# Shaping a nanobody against SSL2

The target is STRICTOSIDINE SYNTHASE-LIKE 2 (SSL2), a protein from Arabidopsis thaliana.

Target sequence: EGPKHGGESMLTVQIPDFRLIPTTGALGPESFVFDFFGDGPYTGLSDGRIVKWLANESRWIDFAVTTSAREGCEGPHEHQRTEHVCGRPLGLAFDKSTGDLYIADAYMGLLKVGPTGGVATQVLPRELNEALRFTNSLDINPRTGVVYFTDSSSVYQRRNYIGAMMSGDKTGRLMKYDNTKQVTTLLSNLAFVNGVALSQNGDYLLVVETAMCRILRYWLNETSVKSQSHDNYEIFAEGLPGFPDNIKRSPRGGFWVGLNTKHSKLTKFAMSNAWLGRAALGLPVDWMKVHSVWARYNGNGMAVRLSEDSGVILEVFEGKNENKWISISEVEEKDGTLWVGSVNTPFAGMYKI

Starting nanobody: EVQLVESGGGLVQPGGSLRLSCAASGFTFDDYAMNWVRQAPGKGLEWVSEISGSGGDTTYPDSVKGRFTISRDNAKNTLYLQMNSLRPEDTAVYYCAKESYSDTYWGYFDVRGQGTLVTVSS

This is the structural model for those sequences.
């Protein structure tokens, strides 16, 4: 069953020839955002830096860092071992009204930095920020400035993410921060909550549950501020071909979702039986390294674009095995160009549609 | 080709008023939200106000709310900013900006013009 040329096609896996753009000195350009003046993209790296692409000069410049303590953070070493000291910015979003960049840093919590960059500072009071163990993603309503963000686990930090995947942990939360300076939990008991995206009209959030291989829709309804006894959400998409990471609106409609590892019957069985995962975690095995090696040989980077109305897959991309594209964390679409991220590559991908 | 031409800037004393205009061409004006943004000396661009394509919805940051009024005349393809009770910190080059996509708030500020300088000083 092949694609039709020049018209609507059946769903076909595309294998784009991405231009690879090196991220000098660090790995893992895992998310992208443009500012509201169209400049960028900005991306967070493995050494705690946030860098900005200068399109006219075809190079990255340093924009921000998520901690002031920079000794030992940059340069050649295993950045995975220093993330908890140097920071690991995972999610980025601009506030349209101030130009401030908000940052979900896996270890440093919810941060922000002004439009000229520098050292990011905590948004939340210290006690609330320290309760965030694995800050993963955020989005900001451009009209209201309300920040929606996720904490993937209150038990497992990013450096132990395999535990969040394998243990049956359901301590993930979706939260908001607004002009009242308070954090409100919108959903709790989430299994490795990951990406979050506002709908185009601001009337719902899509929230990724990586460990359940699904995406939830949470309705934002001002008239239901005193919801009765139930969370206001539904399943938006499930049965995805891989483990979803970040989710971003497409200007062509729908949502892009990065997929880390292809979903299989074996992985689905293992994830559905948390006692197996807990038992495996009890073994003297470095499961992070095992997964890293396995992913390198399987070449499983994929991304999908989902319909905003129904959650059905509209497009599927897969990375070329020749480029060792092992995972796709995010697709950011701007002006007919896809910017593609990964948690562990020394490059970003760029593709013109 | 999209063109945005700003005018109406000048030197004014604190507490004074100015009215900025922006002549737009090269696109269907009433399909797009329009914005004013400004750039103070040595600083980045700052959003000042937004008006929907129809003119029915306006928004302002706290820094200018109550002092500035955005409006548009879709028959003349012209955007306006009435600035009252001006303060020295309002000193900046003011640009009009088109939303990059129709009927959305998620687009970029498409800044094309040379801007118009507003200087507020005694």
């Amino acid at each position: 069953e092949g694609p039709k040329h020049g018209g609507e096609s059946m769903l076909t896996v595309q294998i784009p020839d991405f231009r690879l753009i090196p991220t000098t000195g660090a790995l893992g350009p895992e998310s992208f955002v443009f500012d509201f003046f169209g400049d960028g993209p900005y991306t967070g790296l493995s050494d705690g830096r946030i860098v900005k692409w200068l399109a006219n000069e075809s190079r990255w410049i340093d924009f921000a860092v998520t901690t002031s303590a920079r000794e030992g953070c940059e340069g050649p070493h295993e950045h995975q071992r220093t993330e908890h000291v140097c920071g690991r910015p995972l999610g980025l979003a601009f506030d349209k009204s101030t130009g401030d960049l908000y940052i979900a840093d896996a270890y440093m919590g919810l941060l922000k930095v002004g439009p000229t960059g520098g050292v990011a500072t905590q948004v939340l009071p210290r006690e609330l920020n320290e309760a965030l163990r694995f800050t993963n993603s955020l989005d900001i309503n451009p009209r209201t400035g309300v920040v929606y963000f996720t904490d993937s686990s209150s038990v497992y930090q990013r450096r132990n993410y395999i535990g969040a995947m394998m243990s049956g942990d359901k301590t993930g939360r979706l939260m908001k921060y607004d002009n009242t300076k308070q954090v409100t939990t919108l959903l709790s008991n989430l299994a490795f909550v990951n990406g979050v995206a506002l709908s185009q009209n601001g009337d719902y959030l899509l929230v990724v549950e990586t460990a359940m291989c699904r995406i939830l829709r949470y309705w934002l309804n001002e008239t239901s501020v005193k919801s009765q006894s139930h969370d206001n959400y539904e399943i938006f998409a499930e049965g995805l071909p891989g483990f979803p990471d970040n989710i971003k609106r497409s200007p062509r409609g729908g949502f892009w979702v990065g997929l880390n590892t292809k979903h299989s019957k074996l992985t689905k069985f293992a994830m559905s039986n948390a006692w197996l995962g807990r038992a495996a975690l009890g073994l003297p095995v470095d499961w992070m390294k095992v997964h890293s090696v396995w992913a390198r040989y399987n070449g499983n980077g994929m991304a999908v674009r989902l319909s905003e109305d129904s959650g059905v897959i509209l497009e599927v991309f897969e990375g070329k095995n020749e480029n060792k594209w092992i995972s796709i964390s995010e697709v950011e679409e701007k002006d007919g160009t896809l910017w593609v991220g990964s948690v562990n590559t020394p490059f970003a991908g760029m593709y013109k549609i | 080709e999209v063109q945005l031409v700003e005018s109406g800037g000048g030197l004014v004393q604190p507490g004074g008023s100015l009215r900025l205009s922006c002549a737009a061409s090269g696109f269907t004006f009433d399909d797009y939200a329009m914005n004013w943004v400004r750039q103070a000396p040595g600083k980045g661009l700052e959003w000042v106000s937004e008006i929907s394509g129809s003119g029915g919805d306006t928004t302002y940051p706290d820094s200018v709310k109550g002092r500035f009024t955005i409006s548009r005349d879709n028959a003349k393809n012209t955007l306006y900013l009435q600035m009252n009770s001006l303060r020295p910190e309002d000193t900046a080059v003011y640009y009009c900006a088109k939303e990059s996509y129709s009927d959305t708030y998620w687009g970029y500020f498409d800044v094309r013009g040379q801007g118009t300088l507003v200087t507020v000083s005694s």

The site is mostly loops, with aromatic F36 and F37, basic K96 and R143, and polar Q200 and N201. Numbering runs sequentially along each chain, without an antibody scheme. All structures and binding outcomes here are computed, not measured.

Each variant is built on the best design so far, the incumbent, and compared with it.

## D31→S and Y105→F

What comes of removing a CDR1 charge and a CDR3 hydroxyl? Predicted binding is stronger, and this variant becomes the incumbent.

The starting nanobody cannot be placed reliably on SSL2, but this one can. F105 lies against target R143 and forms a backbone hydrogen bond with target K96, while S31 has no lasting contact. Neither mutation can take the credit alone.

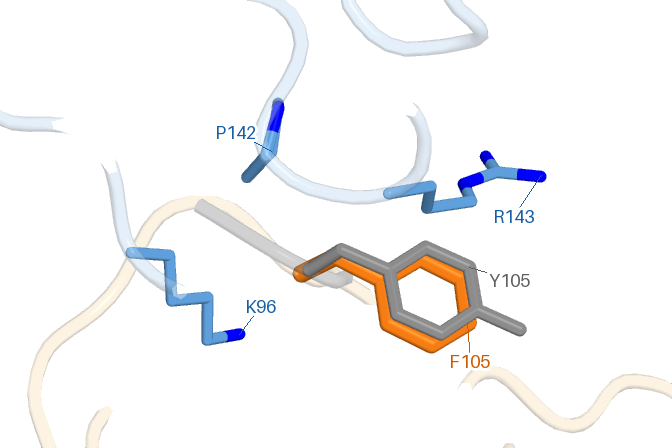
Y105→F, with the old side chain gray, the new one orange, and target K96, P142 and R143 blue. In every panel, a dashed line is a polar contact in that particular model; the description keeps to bonds found in a majority of the models.

## E50→Q, T59→Y and W106→K

Suppose we neutralize an acid, enlarge a threonine and trade tryptophan for lysine? Predicted binding is about the same, so the incumbent stays.

Position 50 loses its salt bridge to target K96, while Y59 adds a hydrogen bond to target R143. K106 gives up tryptophan's packing against target P142, L198 and Q200 but pairs with target E332. The pose shifts, and gains may offset losses.

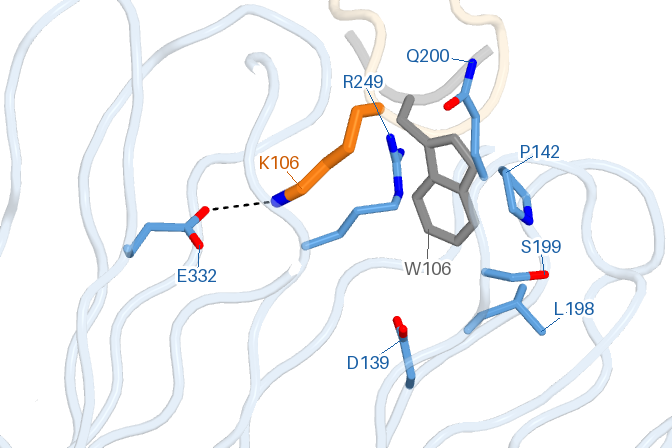
W106→K among target residues including P142, Q200, R249 and E332.

## S31→D, S52→D, G53→S, F105→Y and F109→M

What if we undo the first mutations, alter CDR2 and put methionine at 109? Predicted binding is far stronger, and all five mutations carry forward.

Like phenylalanine before it, M109 nestles against target F36, F37 and K96, bonding backbone to backbone with F36. Target K96 gains a hydrogen bond from binder N35 but loses its bonds to binder E99 and position 105. Positions 31, 52 and 53 make no persistent contact. Flexible methionine may fit better, but the contacts do not explain so large a gain.

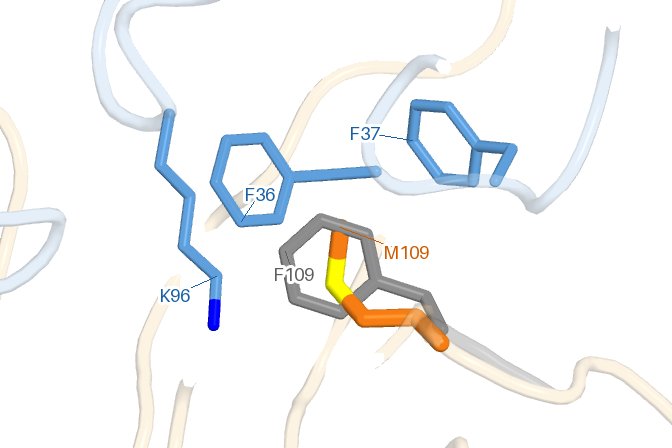
F109→M beside target F36, F37 and K96.

## D57→Y and Y105→R

How does the binder fare with an acid removed and an arginine added? Modelled binding hardly changes, and neither mutation is kept.

Y57 replaces a salt bridge to target R143 with packing. R105 brings a like charge near R143, yet also reaches target P142 and hydrogen-bonds to the backbone of target N201, perhaps compensating for the poorer electrostatics.

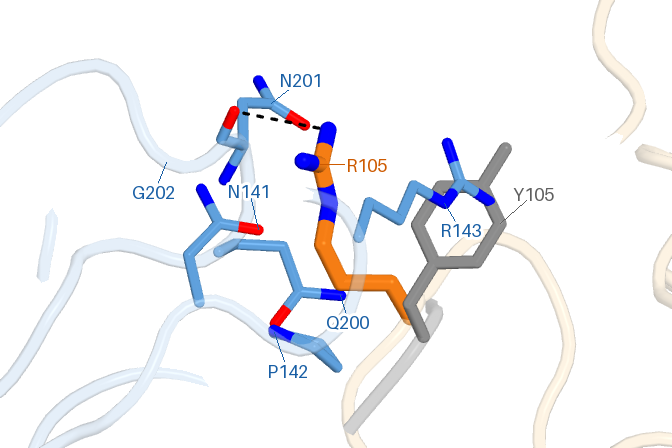
Y105→R with target residues including P142, R143 and N201.

## Y105→F

Does the hydroxyl at 105 matter by itself? Predicted binding is essentially level without it, and Y105 stays.

Either ring rests against target R143, which exchanges packing with binder T59 for packing with D57. The hydroxyl seems dispensable, so its return probably does not explain the earlier large gain.

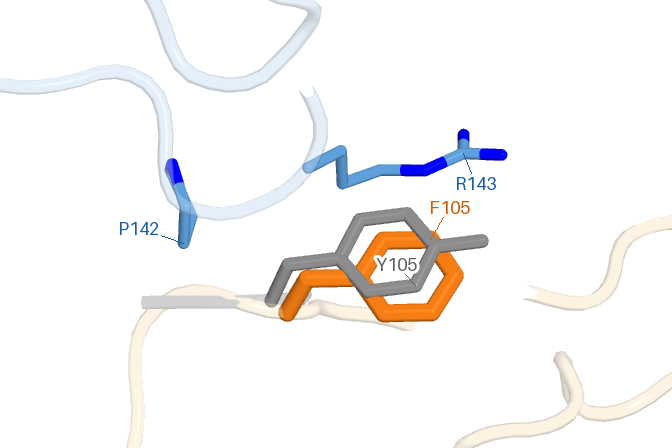
Y105→F next to target P142 and R143.

## A33→W and S53→G

What happens with a bulky ring in CDR1 and glycine restored in CDR2? The prediction is stronger binding, giving us a new incumbent.

W33 reaches target R143, which alanine did not, and an indole face suits arginine's flat, charged group. G53 stays off the target. Binder E99 now forms salt bridges with target K96 and R143, and Y105 gains a backbone bond to target Q200, although binder T59 and Y108 lose contacts. Either mutation could be responsible.

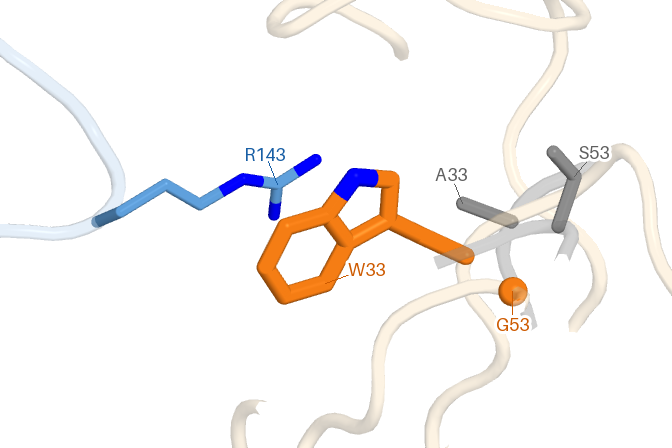
A33→W and S53→G, with target R143.

## D30→S and D31→S

What does replacing neighboring CDR1 aspartates with serines do? It leaves predicted binding about where it was, and the incumbent stands.

Neither position engages SSL2 steadily, before or after. Binder T104 moves its hydrogen bond from target Q200 to N201 and Y105 rearranges its contacts, with no evident net effect.

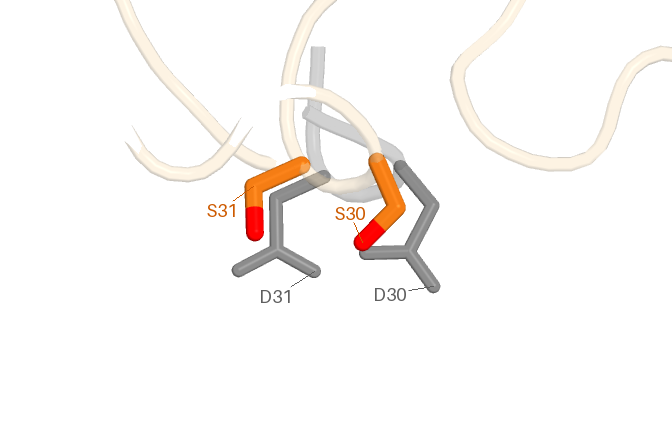
D30→S and D31→S, with no target residue near enough to draw.

## D30→S, D31→S and W33→A

And if those serines come with removal of the tryptophan? Computed binding is again similar, and the incumbent keeps W33.

The ring's contact with target R143 disappears, as do binder E99's salt bridges, but binder D57 and T59 pick up contacts with R143. Since the serines alone are also neutral, W33 appears replaceable in this background.

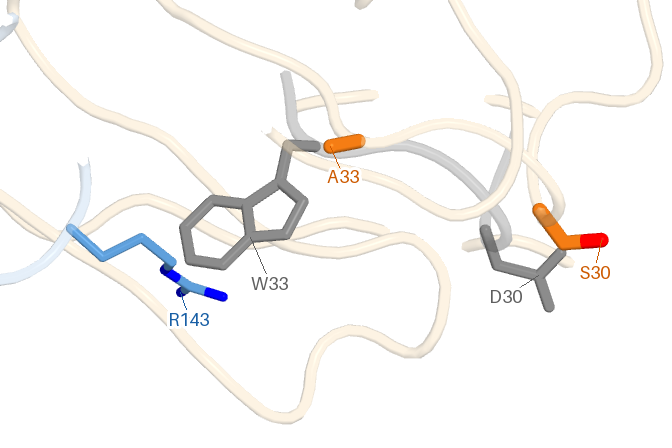
W33→A and D30→S, with target R143.

## N35→E, E50→K and M109→F

What follows from adding an acid at 35, reversing the charge at 50 and restoring F109? Predicted binding is far weaker, and the variant is dropped.

No reliable pose remains. In the incumbent, N35 hydrogen-bonds to target K96, E50 pairs with target K96 and R143, and M109 covers target F36 and F37. Lysine at 50 plausibly repels the basic pair, whereas neutral glutamine was tolerated earlier. F109 has allowed a stable pose before, but no mutation is isolated here.

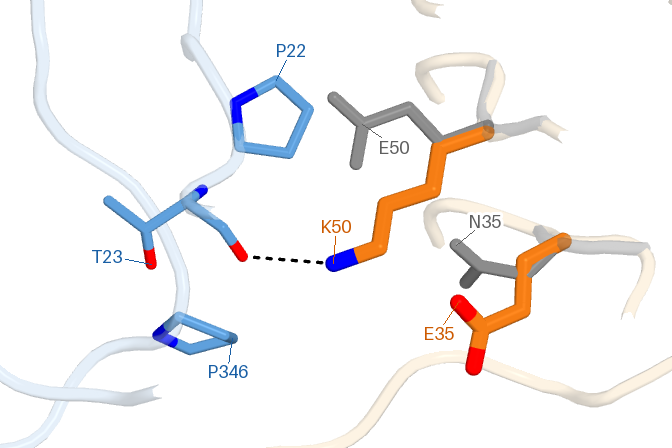
E50→K and N35→E, with the old binder laid onto the new pose and target P22, T23 and P346 drawn.

## D31→S

Does serine at 31 make a difference alone? Binding is predicted to be much the same, so D31 remains.

Neither side chain holds onto the target. Binder T104 and Y105 rearrange just as they do with both serines, suggesting that this charge matters little.

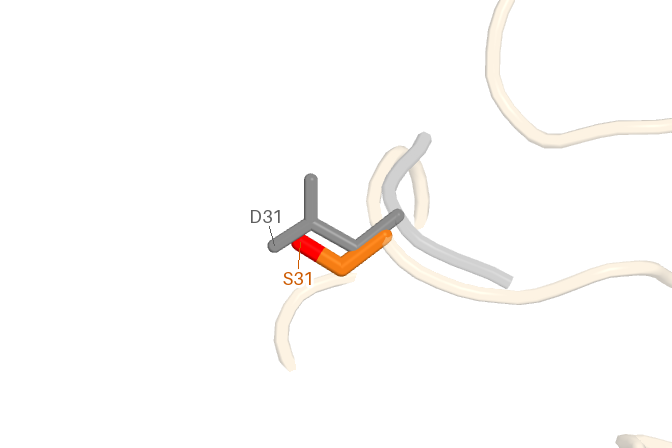
D31→S, with no target residue within drawing range.

## D30→S, D31→S and D52→S

What if the aspartate at 52 becomes serine along with the CDR1 pair? Predicted binding is slightly stronger, and this variant takes over as incumbent.

The pair alone was neutral, which points to D52→S, at least in this combination. None of these positions touches SSL2 consistently, and binder T104 loses its hydrogen bond to target Q200, so the contacts leave the small gain unexplained.

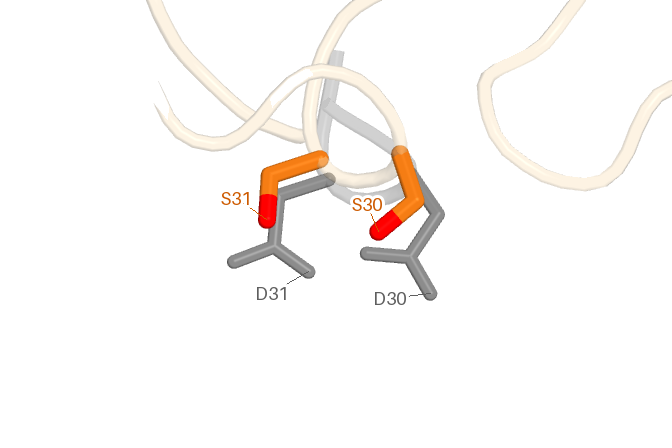
D30→S and D31→S, with no target residue close enough to show.

## Y105→H and Y108→L

How does CDR3 respond when these tyrosines give way to smaller side chains? Modelled binding becomes far weaker, and both tyrosines stay.

The variant has no dependable placement. In the incumbent, Y105 lies along target R143, Q200 and N201, while Y108 fits against target F34, F36, G38 and K334. Leucine may be unable to cover that surface as a broad ring does. Position 105 has tolerated phenylalanine and arginine, which casts suspicion on Y108→L without clearing histidine.

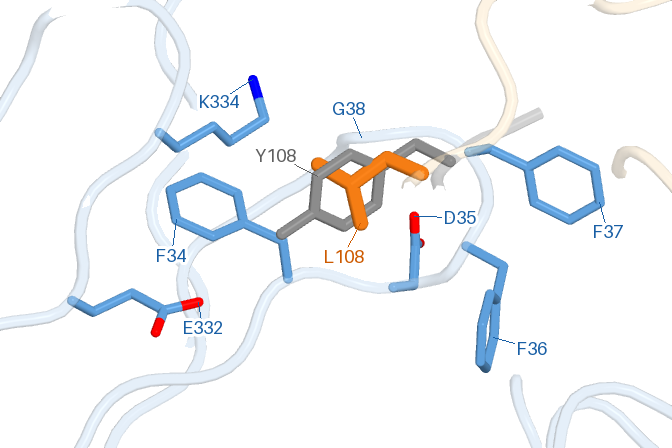
Y108→L amid target residues including F34, F36, G38 and K334.

## S31→D and Y32→H

What about restoring D31 and placing histidine beside it? Weaker binding is predicted, so the incumbent is retained.

Neither position has a stable target contact in either design, so contacts offer no explanation. Because exchanging aspartate and serine at 31 was neutral earlier, Y32→H is the likelier cause, perhaps through altered loop shape.

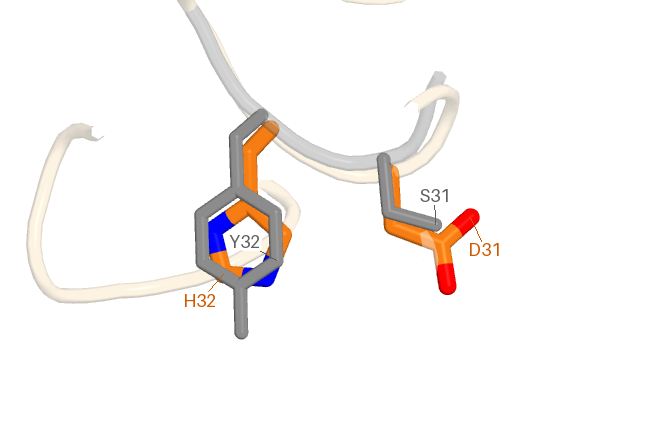
S31→D and Y32→H, with no target residue near enough to appear.

## Y105→F

Does the hydroxyl at 105 count in the present background? Predicted binding is practically unchanged, and the mutation is not adopted.

F105 preserves the backbone bonds to target R143 and Q200 and extends its packing to target N141, P142 and G202. Binder W106 leaves P142 and hydrogen-bonds to Q200. Backbone bonds need no hydroxyl, which may explain the tolerance.

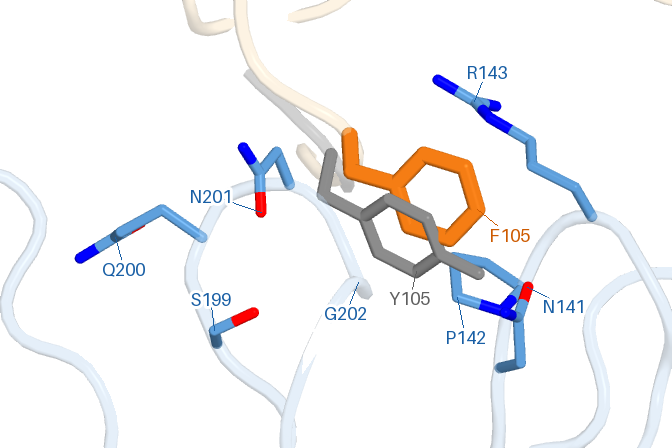
Y105→F with target residues including P142, R143, Q200 and N201.

## What SSL2 asks of a binder

The best design is the incumbent established by D30→S, D31→S and D52→S. Its net mutations from the start are D30→S, D31→S, A33→W and F109→M. Its interface is confidently modelled, and its predicted binding is far stronger than the starting nanobody's.

Final sequence: EVQLVESGGGLVQPGGSLRLSCAASGFTFSSYWMNWVRQAPGKGLEWVSEISGSGGDTTYPDSVKGRFTISRDNAKNTLYLQMNSLRPEDTAVYYCAKESYSDTYWGYMDVRGQGTLVTVSS

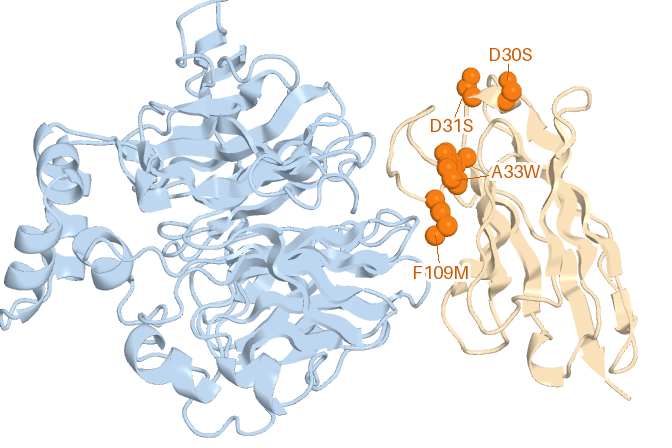
The final complex, with the target pale blue, the binder pale orange and side chains that differ from the start as orange spheres.

The predictions favor hydrophobic cover for target F34, F36 and F37: an aromatic Y108 and a flexible M109, with framework V37 and L45 against F37. Around target K96 and R143, they favor acidic E50 and E99, supported by polar N35 and aromatic W47. W33 adds packing there but seems optional.

Near target Q200, binder position 105 contributes backbone bonds and accepts tyrosine or phenylalanine, while W106 rests against target P142 and R249. Away from the interface, serines at binder 30, 31 and 52 are together slightly preferred.

The predictions argue against a positive charge at binder 50, loss of the ring at 108 and histidine at 32, although each warning is inferred from a variant carrying other mutations too.